Designing a nanobody against a Nocardia I36 peptidase inhibitor

A leucine in a loop near the beginning of the target chain is the landmark of this site, touched by both CDR1 and CDR2 of the starting nanobody. Around it lie strands bearing tyrosines, aliphatic side chains and charged groups. The target is a family I36 peptidase inhibitor from Nocardia mexicana, possibly one domain of the full protein.

Target sequence: MAVASAPVIAAAPAQAALECPYPNVCFYDDSGRRTGEFNDVTSEWQNIPPGAASHGARLAYNTRNDDVAYLRFEGGKQLCLPPGQVFDLSNGTLNGIRIAKSAKCE

Starting nanobody: QVQLQESGGGLVQPGGSLRLSCAASGTNFRISSFGWYRQAPGKERELVASINPFGDTDYAESVEGRFTISRDNVKNTLYLQMNSLKPEDTAMYYCRDELYDSWGQGTQVTVSS

Backbone model:
Amino acid sequence: MAVASAPVIAAAPAQAALECPYPNVCFYDDSGRRTGEFNDVTSEWQNIPPGAASHGARLAYNTRNDDVAYLRFEGGKQLCLPPGQVFDLSNGTLNGIRIAKSAKCE
Amino acid sequence: QVQLQESGGGLVQPGGSLRLSCAASGTNFRISSFGWYRQAPGKERELVASINPFGDTDYAESVEGRFTISRDNVKNTLYLQMNSLKPEDTAMYYCRDELYDSWGQGTQVTVSS
């Protein structure tokens, strides 16, 4: 089994596009570094506490086709990130995610 | 302060090609989405092409297949390759950083025989 390619993303020239492997919801910091990947559909929040790499992430990408991602922020605000969408998260401090089996935000 | 500077416009014959550049500074270029817009005299500014940080692109129907948007995250530069130019492509072309809602000053493209 060959695993030679894993560190290449981290060492790639800054020219490379951001990447998020299907079926993840990925988070990124201000420099474009991928700080977290979530793919579990859950009934409960998956916490992103202070000190976690994705706490306060700047950008989110939902690669899923049929599942929304609810994002929770400090202060209790929530946003719904539809399938296939990229959101700028600069107006809050991300502290949680919940991926749900619904293709549409309500 | 975000600064965007377009270049590469000019006069070209129908069927010709031009490559526009948009040099960006003061922006988080790698995480920004960008667009090229154009405005002909007496018309509203319209989106021509867009590109997000993941490399996904979108094009106005009128230019699809002829124009290609690209980005260089090392040089912090956005490009628009324009092929098979037509007189109706004549316009002032602007780049926009969608994350910061910032515009360049524009570069003129004129296609005439």

Residues are numbered sequentially along each chain, with no antibody numbering scheme. Every structure here is computed, as is every verdict on whether a change helps, harms or preserves binding; nothing is measured.

That leucine is the target's L18. The binder's P53 and F54, in CDR2, lie against it and the neighboring L59, while R30 and I31, in CDR1, touch the target's L18 and D30 respectively. Framework residues N73 and V74 rest on the target's Q15, and L99 in CDR3 meets its D88. Each step makes substitutions in the template, the best design so far, and is compared with it.

Step 1. The substitution of N to V at position 52, in CDR2, is predicted to be severely damaging. The binder's N52 only grazes the target's V86, and the valine variant has no reliable bound structure. So light a contact cannot explain the loss, but asparagine may help shape the loop that presents P53 and F54. The starting design remains the template.

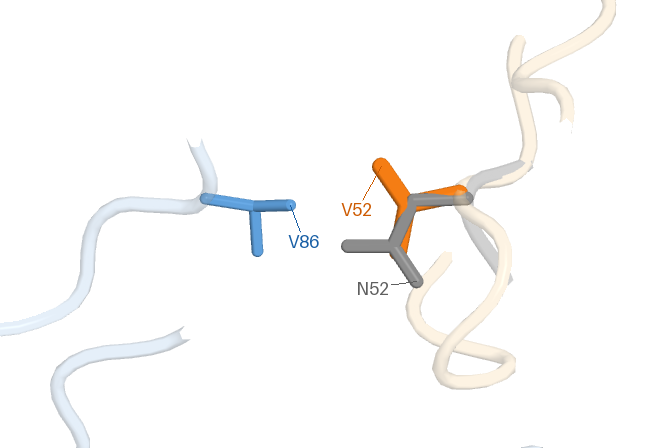
N to V at position 52, overlaid on the template's pose near target V86, with the old side chain gray, the new one orange and target residues blue. Here and below, any dashes link polar atoms that lie close in one sampled model; the text follows the consensus of the predictions, so the two can differ.

Step 2. With P to W at position 53, predicted affinity falls sharply. The proline nestles against the target's L18 and L59, and its backbone forms a hydrogen bond with that of L18. The tryptophan variant cannot be placed with confidence, perhaps because a large, mobile side chain is a poor stand-in for a compact ring that restrains the backbone. Proline stays.

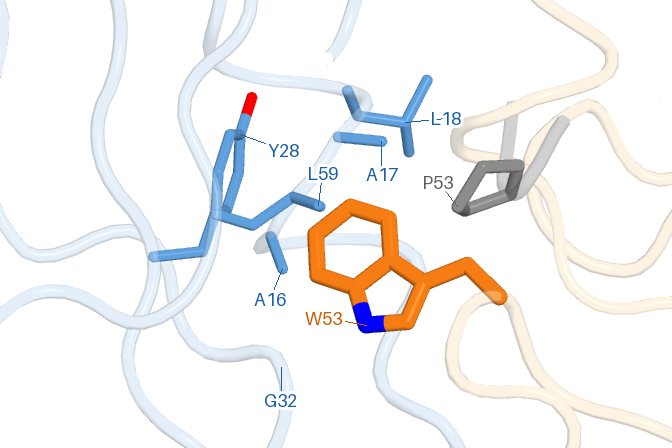
P to W at position 53, with target residues including L18, Y28 and L59.

Step 3. Changing L to R at position 99, in CDR3, is predicted to be advantageous. Leucine offers the target's acidic D88 only a nonpolar surface. Arginine keeps that contact, adds a salt bridge to D88 and hydrogen bonds to the backbone of the target's R58. These gains apparently outweigh bringing its positive charge near that of R58. The binder's I31 also picks up a contact with the target's L59. This variant becomes the template.

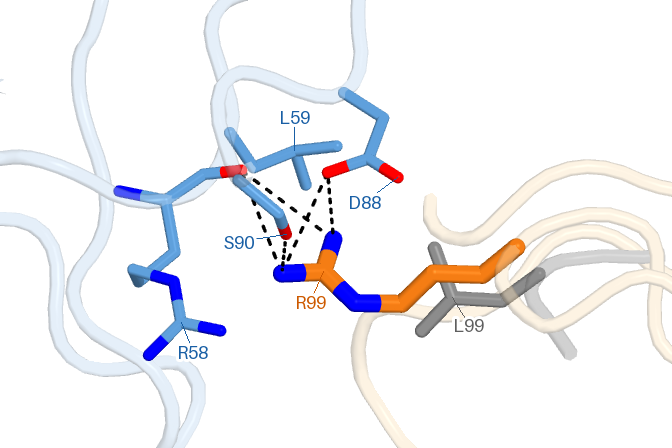
L to R at position 99, with target R58, L59, D88 and S90.

Step 4. F to V at position 54 is predicted to be tolerated. The phenylalanine spreads across the target's L18, E19, Y28, L59, Y61 and V86, whereas valine reaches only Y61 and V86. Elsewhere, the binder's R71 comes to rest on the target's A16. That might compensate a little, but the contacts do not explain why losing so much packing costs so little. With no gain, the template keeps F54.

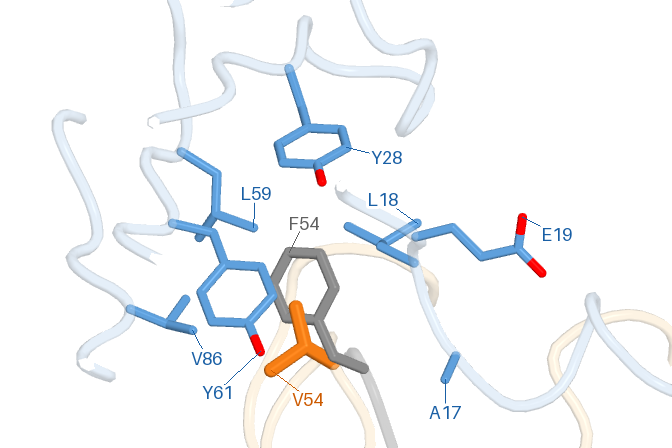
F to V at position 54, with target residues including L18, Y61 and V86.

Step 5. For R to L at position 30, in CDR1, predicted affinity holds steady. In the current template this arginine hydrogen bonds to the backbone of the target's A14, while leucine lies against L18. A polar contact seems to be traded for a hydrophobic one of similar worth, and the substitution is not carried forward.

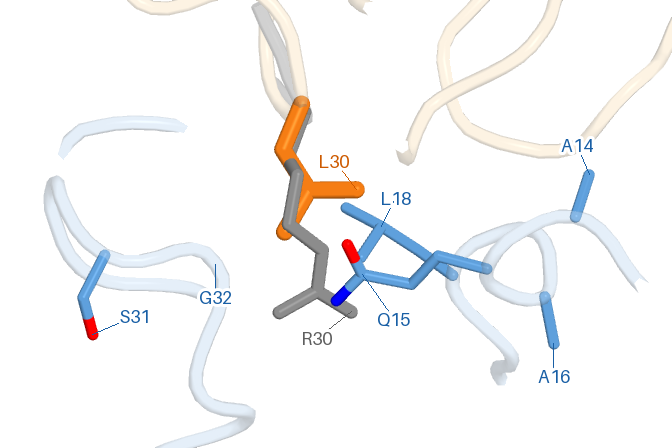
R to L at position 30, with target residues including A14 and L18.

Step 6. Substituting D to N at position 58, in CDR2, leaves predicted affinity about where it was. Neither side chain has a lasting contact with the target, which probably explains why removing the charge matters little. A hydrogen bond appears between the binder's N28 and the target's D30, without a clear benefit. The template is unchanged.

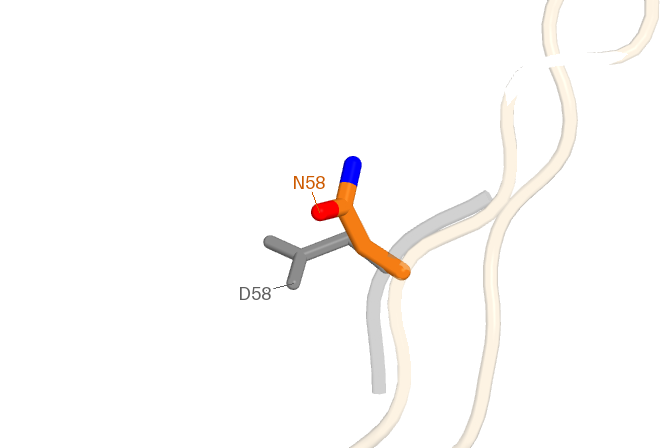
D to N at position 58, with no target residue close enough to be drawn.

Step 7. F to Y at position 54 brings a steep fall in predicted affinity. The phenylalanine's broad contact, from the target's L18 to its V86, gives way to an uncertain binding arrangement. Tyrosine adds only a hydroxyl, which may lack room or a hydrogen-bonding partner in this largely hydrophobic patch. F54 is retained.

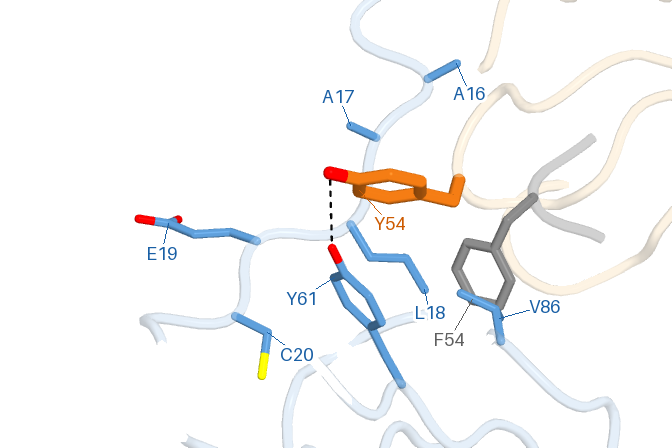
F to Y at position 54, with target residues including L18, E19, Y61 and V86.

Step 8. Two substitutions come together, N to S at position 28 in CDR1 and D to R at position 56 in CDR2, and predicted affinity rises. Where the asparagine only brushes the target's D30, serine forms a hydrogen bond with it, as suits a hydroxyl facing a carboxylate. Position 56 exchanges a faint contact with the target's Y61 for an equally faint one with G84, and the binder's R30 settles on the target's G32. The serine's bond is an appealing explanation, but neither substitution is tested alone. Both enter the template.

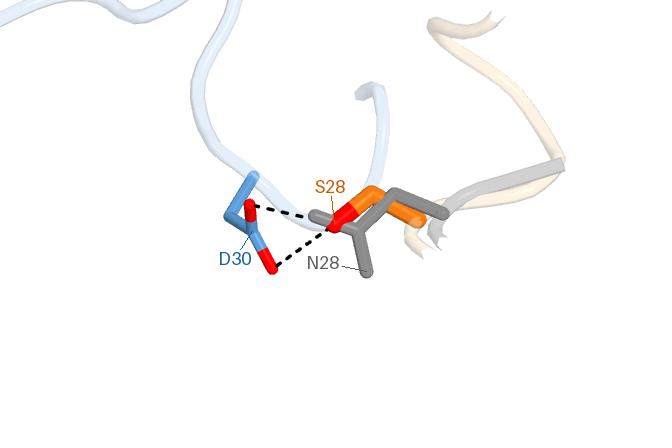
N to S at position 28, with target D30.

Step 9. Pairing I to L at position 31 with P to K at position 53 is predicted to be highly damaging. In the template, I31 lies against the target's D30 and L59, and P53 against L18 and L59. The variant yields no trustworthy complex. Both substitutions alter side chains that meet L59, so the blame cannot be divided, and neither is kept.

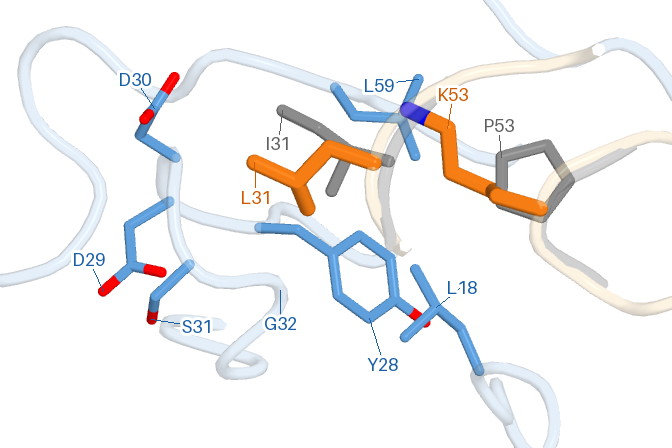
I to L at position 31 and P to K at position 53, overlaid on the template's pose near target L18, D30 and L59.

Step 10. Predicted affinity falls with S to I at position 28. Isoleucine still touches the target's D30 but cannot hydrogen bond to its carboxylate, which suggests that a polar group is better here. There are knock-on changes too: the binder's R30 leaves G32 and bonds to the backbone of the target's A16, while N73 loses its own bond to that backbone. Serine stays.

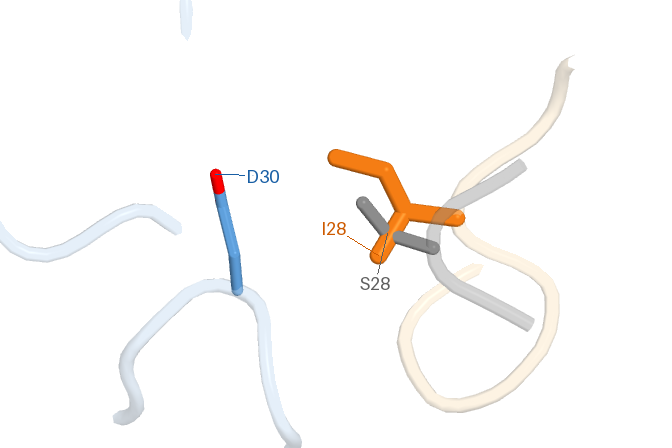
S to I at position 28, with target D30.

Step 11. When R to A at position 30 is combined with P to I at position 53, predicted affinity drops a long way. The template has R30 on the target's G32 and P53 on L18 and L59; the variant has no dependable docking position. Since position 30 accepts leucine and position 53 rejects tryptophan, losing the proline is the likelier cause, though this pair cannot prove it. The template stands.

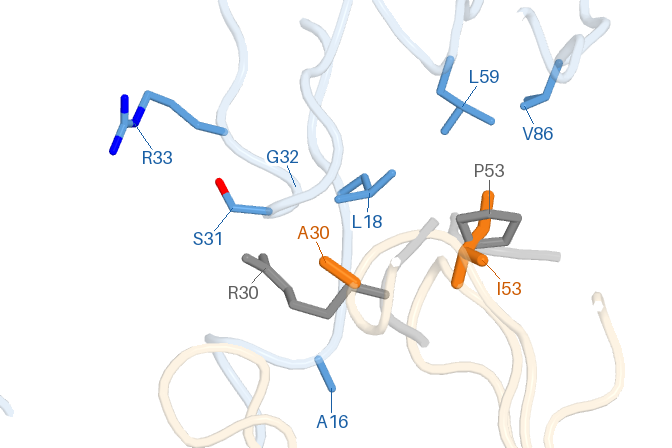
R to A at position 30 and P to I at position 53, with target residues including L18, G32 and L59.

Step 12. F to M at position 54 is predicted to be damaging. Methionine preserves the contacts with the target's L18, Y28, Y61 and V86, but lets go of E19 and L59. Lost packing alone is not a sufficient reason, because valine gives up more and is tolerated, albeit in an earlier template. Phenylalanine remains.

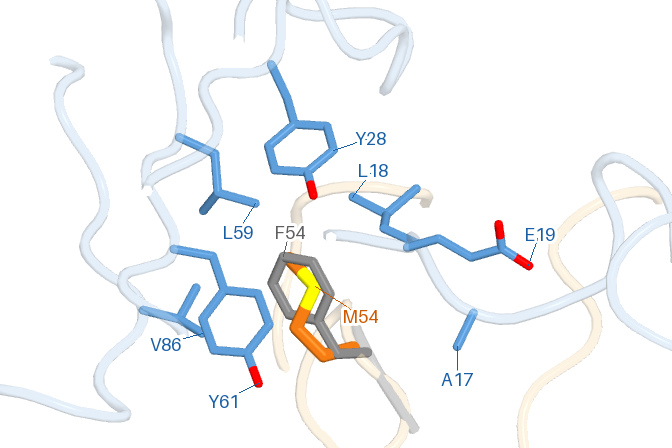
F to M at position 54, with target residues including L18, Y28, L59 and Y61.

Step 13. With F to L at position 54, the fall in predicted affinity is large. Leucine holds on to the target's L18, Y61 and V86 while losing E19, Y28 and L59. The binder's I31 gains a contact with the target's R58, and R56 a hydrogen bond to the backbone of G84, but these do not rescue it. The contacts leave it unclear why leucine fares so much worse than valine. The substitution is dropped.

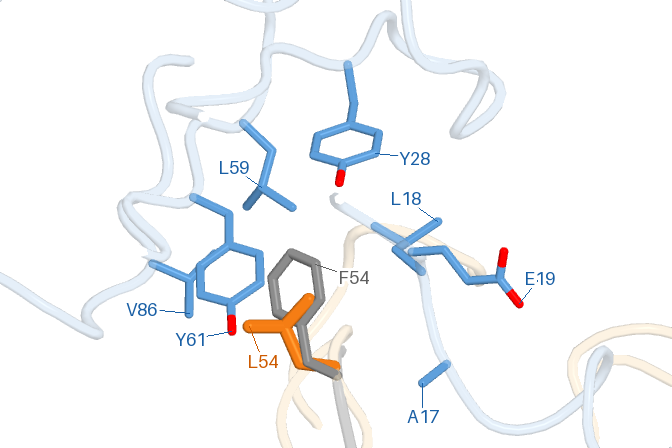
F to L at position 54, with target residues including L18, Y61 and V86.

Step 14. F to Y at position 54, together with Y to T at position 100 in CDR3, is predicted to be very damaging. The template's Y100 hydrogen bonds to the target's R58, a reach that the shorter threonine might not manage, but the variant gives no credible structure to inspect. Tyrosine at 54 is already very costly alone, so little can be learned about position 100. Neither substitution is adopted.

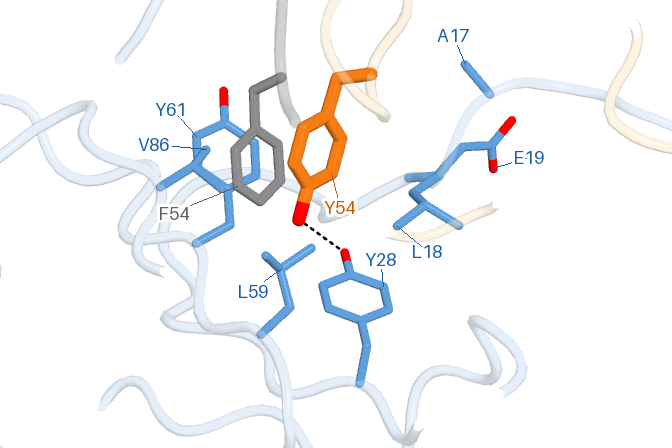
F to Y at position 54, with target residues including L18, Y28, Y61 and V86.

Step 15. Changing I to N at position 31 sends predicted affinity far down. Isoleucine spans the target's D30 and L59, and with asparagine the binder no longer finds a well-defined position. An amide could in principle pair with D30, so the result suggests that nonpolar packing toward L59 matters more. The template keeps I31.

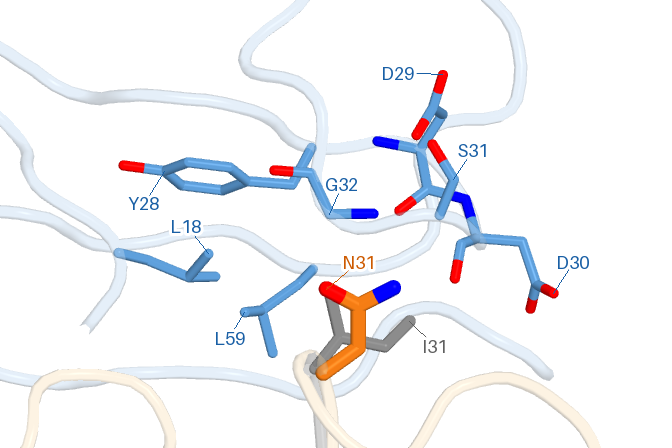
I to N at position 31, overlaid on the template's pose near target residues including D30 and L59.

Step 16. The substitution of P to G at position 53 is predicted to do severe damage. Glycine has the backbone atoms needed for the hydrogen bond with the target's L18, but has no ring to press against L18 and L59, and it loosens the loop. No convincing complex emerges. With both tryptophan and glycine faring badly, proline's particular shape and rigidity seem to be what counts, and it stays.

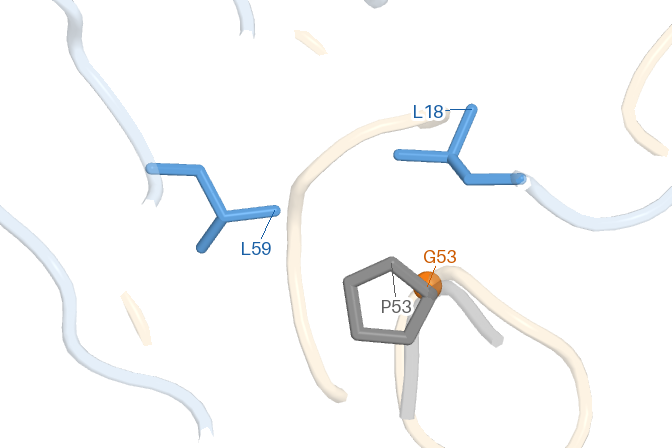
P to G at position 53, overlaid on the template's pose with target L18 and L59.

Step 17. For N to I at position 52, predicted affinity falls steeply. As with valine, a marginal contact with the target's V86 gives way to an unresolved binding mode. Both replacements are nonpolar and branch close to the backbone, so either might distort CDR2 or remove a polar interaction that supports it. N52 is kept.

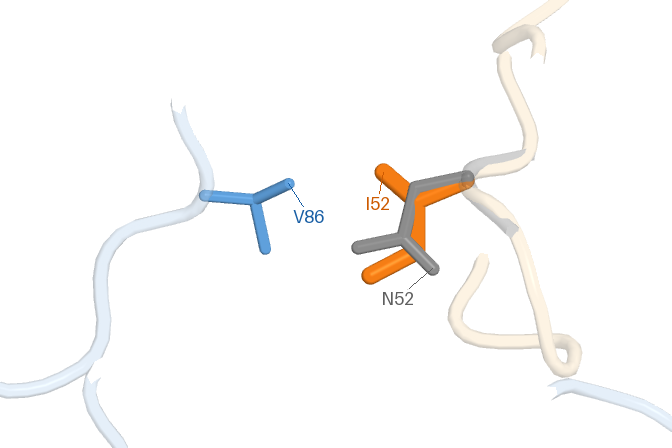
N to I at position 52, overlaid on the template's pose with target V86.

Step 18. Together, I to F at position 31 and F to I at position 54 are predicted to be strongly damaging. Both original side chains touch the target's L59, with I31 extending to D30 and F54 to Y61 and V86. Swapping them preserves the binder's composition but leaves no secure placement on the target. Neither substitution is isolated, so either or both may be responsible, and the template is unchanged.

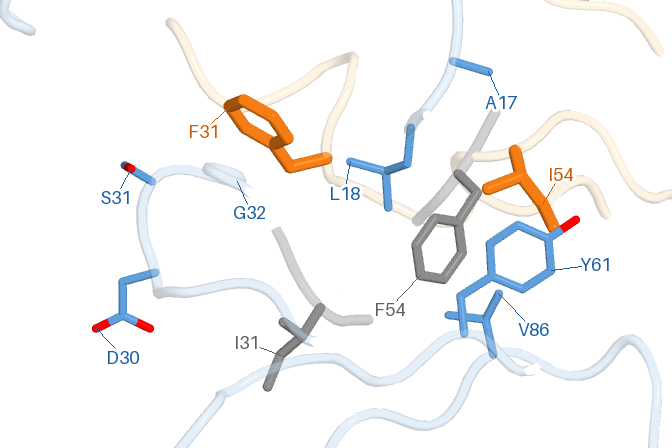
I to F at position 31 and F to I at position 54, with target residues including L18, D30, Y61 and V86.

The best design overall is the template from step 8, carrying L to R at position 99, N to S at position 28 and D to R at position 56. Its predicted affinity is far above that of the starting nanobody, and its modelled interface is moderately confident.

Final nanobody: QVQLQESGGGLVQPGGSLRLSCAASGTSFRISSFGWYRQAPGKERELVASINPFGRTDYAESVEGRFTISRDNVKNTLYLQMNSLKPEDTAMYYCRDERYDSWGQGTQVTVSS

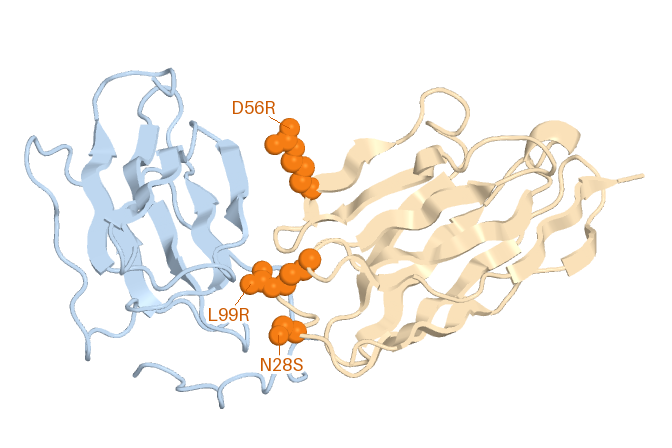
The final complex, with the target pale blue, the binder pale orange and the side chains that differ from the start as orange spheres.

The predictions favor a binder that covers the target's hydrophobic patch around L18, L59, Y61 and V86 with proline at 53, phenylalanine at 54 and isoleucine at 31. Asparagine at 52 is preferred despite hardly touching the target. Around this center, they favor polar partners for the target's charged residues: arginine at 99 for D88, and serine at 28 for D30. The binder's Y100 bonds to the target's R58, and N73 and V74 rest on Q15, though their individual worth is untested, as is that of R56. Position 30 accepts leucine, and position 58 accepts asparagine.

The changes to avoid, on these predictions, are replacing P53, putting branched hydrophobic residues at 52, making 31 polar or making 28 nonpolar. At 54, hydrophobicity alone is not enough: valine is tolerated, but methionine, leucine and tyrosine all lower predicted affinity, leaving phenylalanine the safest choice.